A binder for this site on the DUF2489 domain-containing protein has to cover a chemically mixed, largely helical surface. Nonpolar methionine, phenylalanine and valine side chains lie among amides, histidines and aspartates, whose polar groups are costly to bury unless they find new partners.

Target sequence: MTDHILKEIEKIGGWAEELIHKTQDMQQDDAQQVYAAAEELYHVWQTILNTEQLTPDEAIQAMKELRRPLNTISGFTHPHVVSQYENIPDDIQKLYQRIQSSSARLVNEMMDALGI

Starting design, a 76-residue minibinder: MSEEERELTEEEVEEILEKYKKYIAETLASISGSRAIVLAALYKHLKHKLKNVKSEAAEELLEEWEEAIEEAKEEE

The predicted pose of the binder on its target:
């Protein structure tokens, strides 16, 4: 609700949803992967927030579970992958840049929140 | 079937091969947990671009790419 990391994940989901509505074919399929990964990331993080204290080992394990959807988001929005789509309008390019930048920040923010 | 059916020139094929040789090298050199996903996504595009190409160099690059994907998966 007011958690900064959940809000950031919601933004990624929203940008991926815009991509799904504005693209087709392979580009749209890739955007659906990003959207699904953002949903997974949201639910995993929310579960972590609902857990009372984590031990250091539990925090490390939680980060491993977060990395799979994070890697999906960053991988499908990687500049080399995005450059394969033809004639991308500026507004769509900005969506990819926002997702890529936000996912990179999330890695650090999640590690900080987990104390690792 | 909705894709372009025209035959690529030798020059166009060479440009694709050069570009993707760079991509595989750059992706493998990156510090990223998403290397396998990036390689798999690029491989999908590479296969599409080369679908009607008969070239030993193209076949070798596709095979090299498949090996790179498997190695990246084992690291993750």
């Amino acid at each position: 609700m007011t958690d900064h990391i959940l809000k950031e994940i919601e933004k990624i989901g929203g940008w991926a949803e815009e991509l799904i509505h504005k693209t087709q074919d392979m580009q749209q399929d890739d955007a659906q992967q990003v959207y699904a990964a953002a949903e997974e990331l949201y639910h995993v993080w929310q579960t972590i927030l609902n857990t009372e204290q984590l031990t250091p080992d539990e925090a490390i394990q939680a980060m491993k579970e977060l990395r799979r959807p994070l890697n999906t988001i960053s991988g499908f929005t990687h500049p080399h992958v995005v450059s394969q789509y033809e004639n991308i309008p500026d507004d769509i390019q900005k969506l990819y840049q926002r997702i890529q930048s936000s996912s990179a920040r999330l890695v650090n923010e999640m590690m900080d929140a987990l104390g690792i | 079937m909705s894709e372009e059916e025209r035959e690529l020139t030798e020059e166009e094929v060479e440009e694709i091969l050069e570009k993707y040789k760079k991509y595989i090298a750059e992706t493998l050199a990156s510090i990223s947990g998403s290397r396998a996903i990036v390689l798999a996504a690029l491989y999908k595009h590479l296969k599409h671009k080369l679908k009607n190409v008969k070239s030993e160099a193209a076949e070798e690059l596709l095979e090299e790419w498949e090996e790179a994907i498997e190695e990246a998966k084992e690291e993750e």

All structures and binding effects described here are predicted by computation, and none has been measured at the bench. Each candidate is made from the best design so far and compared with it.

## Candidate 1

With Tyr20Phe and Tyr23Glu, predicted affinity is far lower. Both tyrosines, in binder helix 1, hydrogen-bond to target Gln84, and Tyr23 also bonds to target Ser83 and rests against His80. The swaps remove one hydroxyl and replace the other tyrosine with an acid. No reliable binding arrangement emerges, and the starting design stays.

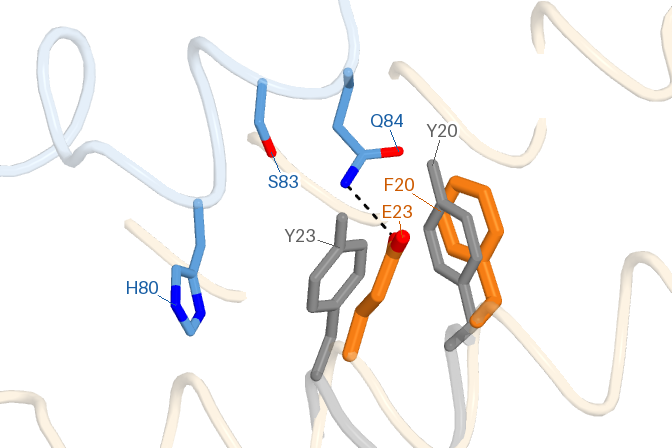
Tyr20Phe and Tyr23Glu near target His80, Ser83 and Gln84, with old side chains gray, new ones orange and target residues blue. Throughout, dashed lines are the polar contacts of just the one model drawn; the text goes by what most predictions agree on, which may be fewer bonds.

## Candidate 2

Ser34Asn with Ile37Val is predicted to be advantageous, and both are carried forward. In the binder's loop, Ser34 touches target Asn71; the longer Asn34 also reaches target Gly75 and hydrogen-bonds to Ser74. In helix 2, valine keeps isoleucine's contacts with target Asn71, Thr72, Gly75 and Phe76. The new bond is a plausible contributor, although neither swap is tested alone.

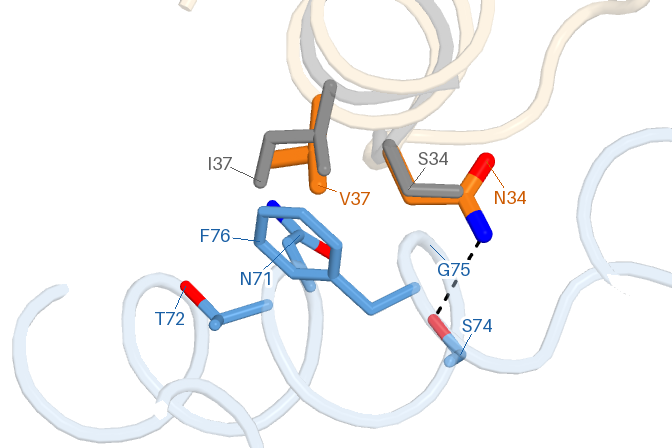
Ser34Asn and Ile37Val beside target Asn71, Thr72, Ser74, Gly75 and Phe76.

## Candidate 3

His45Glu and His48Asn make the modelled interaction much weaker and are dropped. Both helix 2 histidines lie against target Met26, and His45 also meets target Gln84 and Tyr85. The candidate cannot be placed with confidence. Losing the rings may uncover the methionine, and the glutamate may be repelled by target Asp30.

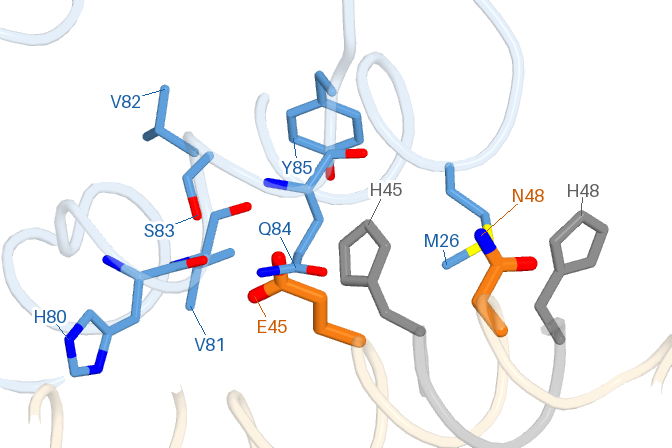
His45Glu and His48Asn, laid onto the earlier design's pose, near target Met26, Gln84 and Tyr85.

## Candidate 4

Tyr20Asn, Asn34Gln and Val38Thr are together predicted to be severely damaging and are not kept. They alter the binder's hydrogen-bond partners for target Gln84 and Ser74, and add a hydroxyl where Val38 covers target Gly75 and His78. With no dependable model of the complex, the loss cannot be apportioned.

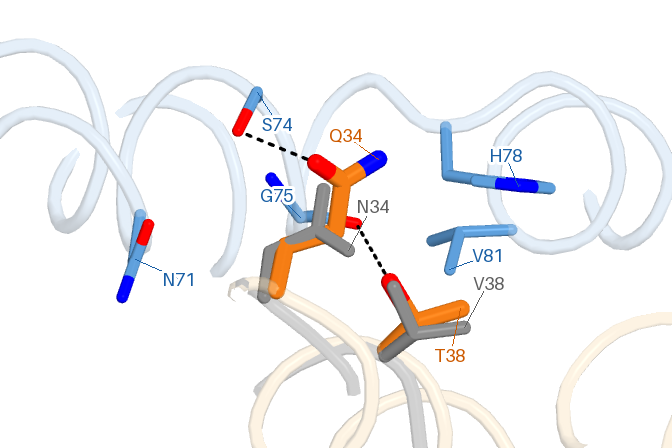
Asn34Gln and Val38Thr near target Asn71, Ser74, Gly75 and His78.

## Candidate 5

The candidate with Met1Ala, Val37Asn and Lys44Phe is predicted to bind much more weakly and is discarded. Binder Met1 has no lasting target contact. The other swaps put an amide into the spot beside target Phe76 and remove the charge that pairs with target Asp30. Either could hurt, but the new geometry is uncertain.

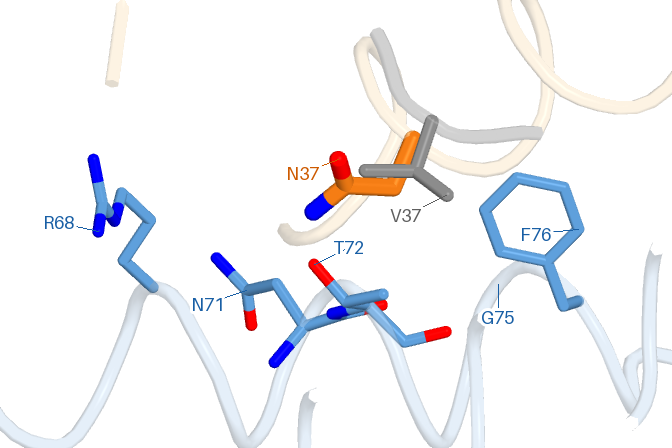
Val37Asn beside target Asn71, Thr72, Gly75 and Phe76.

## Candidate 6

Val37Leu alone sharply lowers predicted affinity, so valine stays. Binder Val37 fits against target Asn71, Thr72, Gly75 and Phe76, whereas leucine yields no convincing complex. Isoleucine, which is the same size as leucine, makes those contacts in the starting design, suggesting that this spot prefers branching next to the backbone.

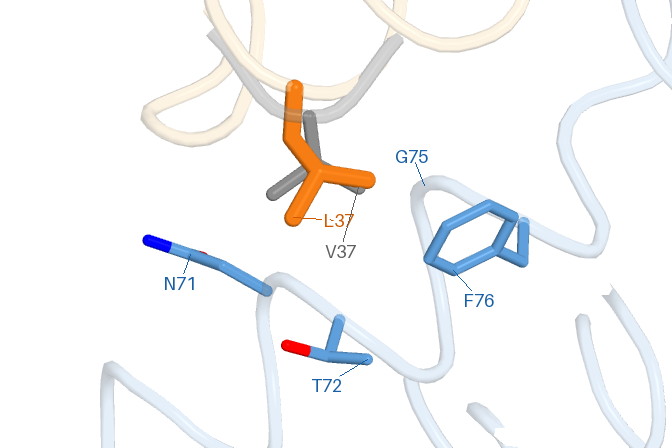
Val37Leu beside target Asn71, Thr72, Gly75 and Phe76.

## Candidate 7

With Lys19Ser, Lys44Gly and Glu76Arg, the modelled interaction gets far weaker, and none is retained. Binder Lys19 only grazes target Gln84, and binder Glu76 has no regular partner. Lys44 lies along target Met26 and forms a salt bridge with Asp30. Glycine can do neither and may loosen helix 2, perhaps explaining why the binder finds no clear placement.

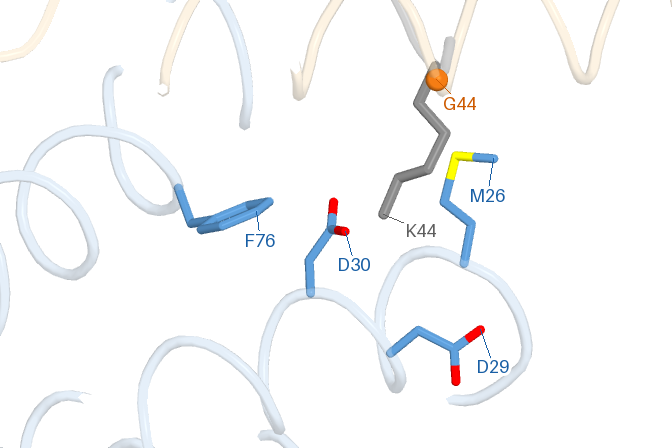
Lys44Gly near target Met26, Asp29 and Asp30.

## Candidate 8

Lys44Arg raises predicted affinity and joins the best design so far. Like lysine, arginine contacts target Met26 and pairs with target Asp30. Since the partners are unchanged, the gain may come from its broad guanidinium group, which offers more ways to meet a carboxylate.

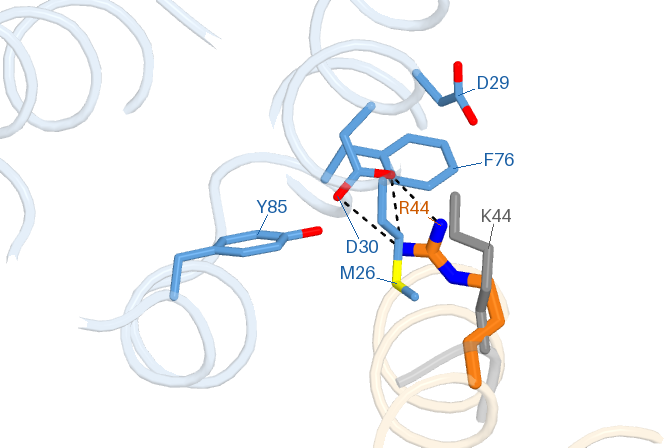
Lys44Arg near target Met26, Asp29 and Asp30.

## Candidate 9

Carrying Lys22Glu, Thr27Val and Glu67Lys, the binder is predicted to bind more tightly, and all three are kept. Binder positions 22, in helix 1, and 67, in helix 3, make no persistent target contact before or after. Position 27 just brushes target His80 in both forms. The contacts do not explain this gain.

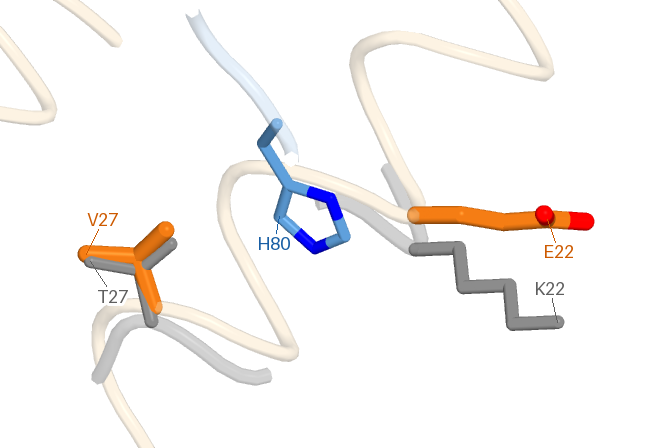
Thr27Val and Lys22Glu, shown with target His80.

## Candidate 10

Tyr23Phe with Val38Ile is predicted to be damaging and is set aside. Phe23 still rests on target His80 and touches Gln84, but has no hydroxyl to bond with that glutamine. Ile38 keeps valine's contacts with target Gly75 and His78. The missing bond is a likely cost, though the added bulk may also matter.

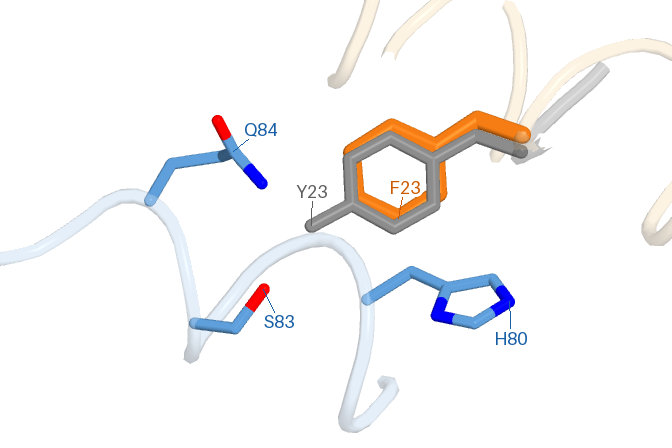
Tyr23Phe beside target His80, Ser83 and Gln84.

## Candidate 11

After Tyr23Gln and Glu76Thr, predicted affinity is much lower, and neither is adopted. Gln23 preserves the hydrogen bond to target Gln84 but loses the contact with target His80, while binder position 76 remains without a stable partner. Together with candidate 10, this suggests that Tyr23 uses both its ring and its hydroxyl.

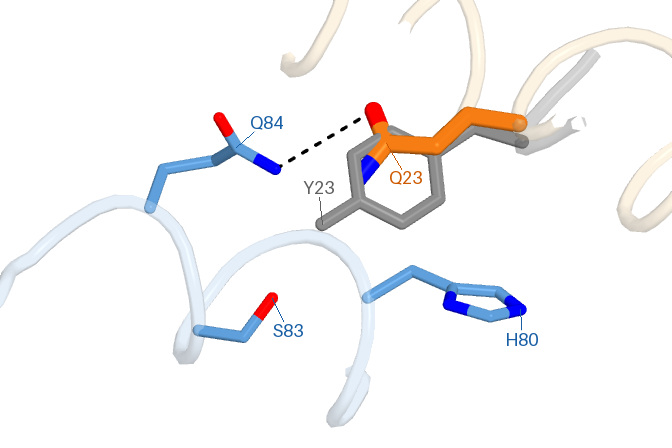
Tyr23Gln beside target His80, Ser83 and Gln84.

## Candidate 12

Glu26Tyr, Leu42Ile and Arg44Phe greatly weaken the modelled interaction and are dropped. Beforehand, binder Glu26 hydrogen-bonds to target His80, Leu42 nestles among target His80, Val81 and Gln84, and Arg44 pairs in this model with target Asp29 as well as Asp30. No trustworthy arrangement remains. Phenylalanine cannot form those salt bridges, but any of the swaps could contribute.

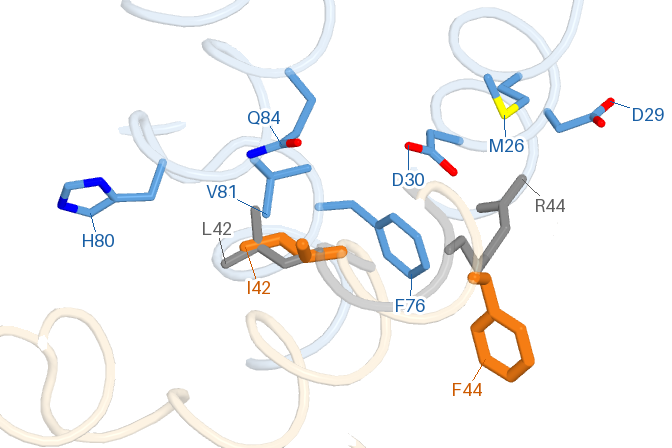
Leu42Ile and Arg44Phe near target Asp29, Asp30, His80, Val81 and Gln84.

## Candidate 13

His45Tyr alone is predicted to be strongly damaging, and histidine stays. The tyrosine keeps the contacts with target Met26, Gln84 and Tyr85 and adds hydrogen bonds to target Asp30 and Tyr85. These contacts do not account for the loss, showing that extra hydrogen bonds need not improve a prediction.

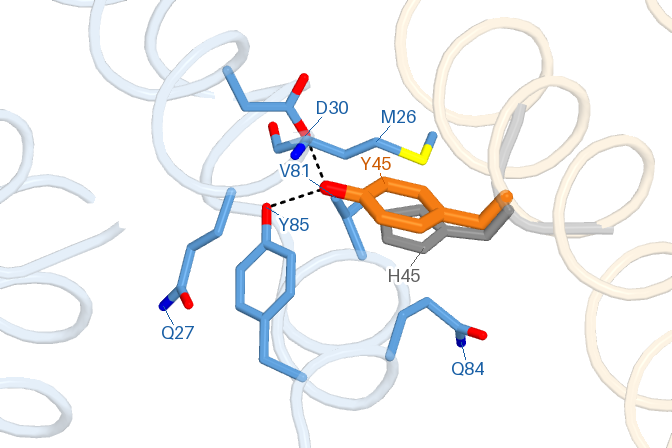
His45Tyr among target Met26, Asp30, Gln84 and Tyr85.

## Candidate 14

Met1Ser, Ile24Leu and His45Tyr are together predicted to be tolerated, with about the same modelled affinity, so the best design so far stands. Tyr45 keeps histidine's contacts and bonds to target Asp30, though this time without a bond to target Tyr85. The other swaps appear to offset its penalty, despite having no steady hold on the target.

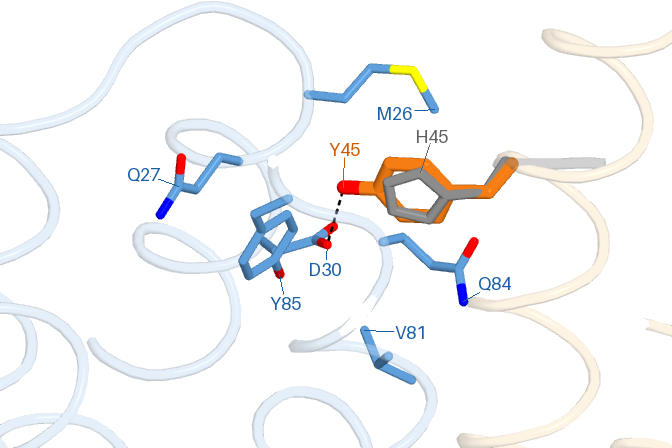
His45Tyr with target Met26, Asp30, Gln84 and Tyr85.

## Candidate 15

With Glu26Thr and Val27Asp, the binder is predicted to bind far more weakly, and both are discarded. Thr26 loses the hydrogen bond to target His80. Binder Asp27 and Leu28 now lean on that histidine, and binder Ile31 meets target His78. The fit seems to shift, and the new contacts apparently fail to compensate.

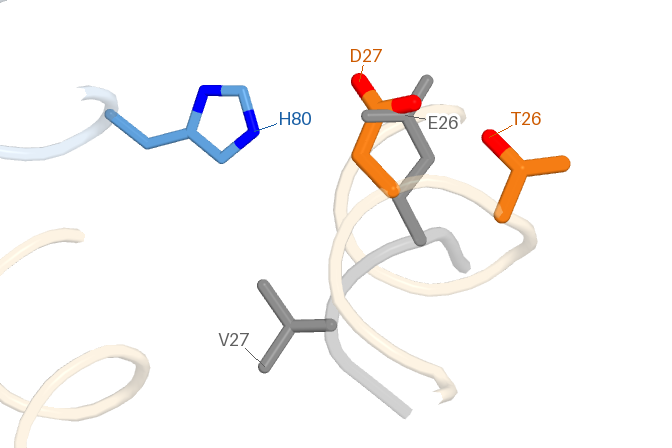
Glu26Thr and Val27Asp near target His80, with the old binder laid onto the new pose.

## Candidate 16

Tyr23Pro and Arg44Ser bring a steep fall in predicted affinity and are not kept. Pro23 gives up the contact with target His80 and the bond to Gln84, while Ser44 loses the salt bridges. Binder Tyr20 also loses its bond to target Gln84, and His45 its contact there, perhaps because proline distorts helix 1. Binder Glu26 and Val27 settle against target His80 instead.

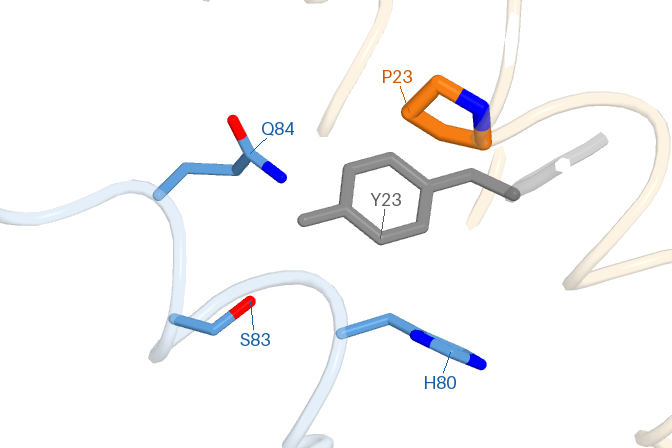
Tyr23Pro beside target His80, Ser83 and Gln84.

## Candidate 17

With Ile31Lys and His45Tyr, the modelled interaction gets stronger, and both are carried forward. Tyr45 retains the contacts with target Met26, Gln84 and Tyr85 and adds a hydrogen bond to Asp30. Comparison with candidate 13 indicates that Lys31 helps when this tyrosine is present. Its route is unclear, as neither residue at this loop position consistently touches the target.

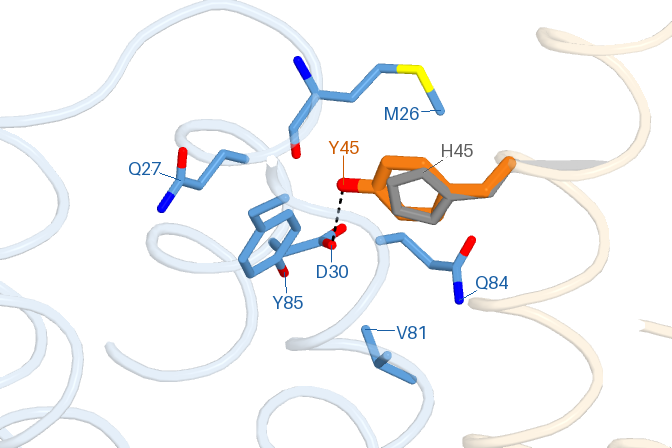
His45Tyr beside target Met26, Asp30, Gln84 and Tyr85.

## Candidate 18

Tyr20His and Tyr45His lower predicted affinity, so both tyrosines stay. His20 scarcely reaches target Gln84, to which Tyr20 hydrogen-bonds, and His45 keeps its neighbours but lacks the bond to target Asp30. Binder Lys49 gains a bond to target Gln84, apparently too little to compensate. The cost of each swap is unresolved.

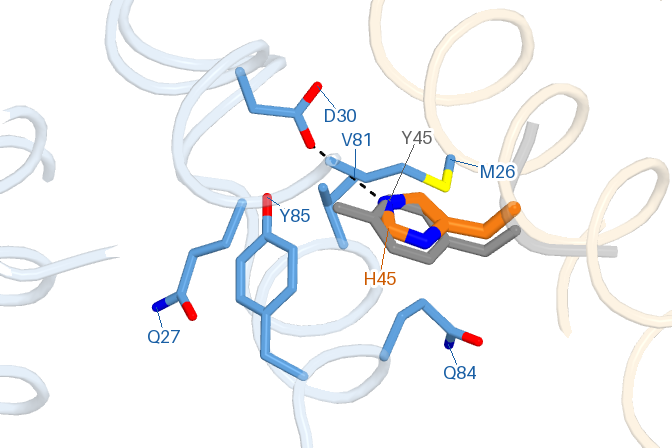
Tyr45His among target Met26, Asp30, Gln84 and Tyr85.

## What the predictions favor

Candidate 17 is the best design overall, with predicted affinity far higher than at the start. It carries Lys22Glu, Thr27Val, Ile31Lys, Ser34Asn, Ile37Val, Lys44Arg, His45Tyr and Glu67Lys.

Final sequence: MSEEERELTEEEVEEILEKYKEYIAEVLASKSGNRAVVLAALYRYLKHKLKNVKSEAAEELLEEWEKAIEEAKEEE

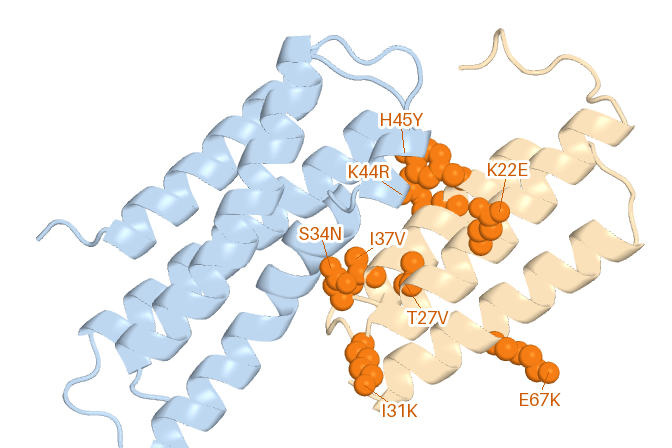
The final complex, with the target pale blue, the binder pale orange and side chains that differ from the start as orange spheres.

The predictions favor a compact nonpolar face on binder helix 2, where Val37, Val38, Ala41 and Leu42 cover the target around Gly75, Phe76 and Val81. At one edge, they favor the Gly33 backbone and an Asn34 amide bonding to target Asn71 and Ser74. At another, they favor a positive Arg44 paired with target Asp30, and rings at 45 and 48 over target Met26, with tyrosine at 45 coming out ahead only alongside Lys31. Helix 1 completes the interface with tyrosines at 20 and 23 bonding to target Gln84, and Glu26 bonding to target His80.

The clearest swaps to avoid are Val37Leu and His45Tyr on its own. Combined swaps also argue against polar residues at binder positions 37 and 38, loss of the charge at 44 or the rings at 45 and 48, and replacement of Tyr20, Tyr23 or Glu26.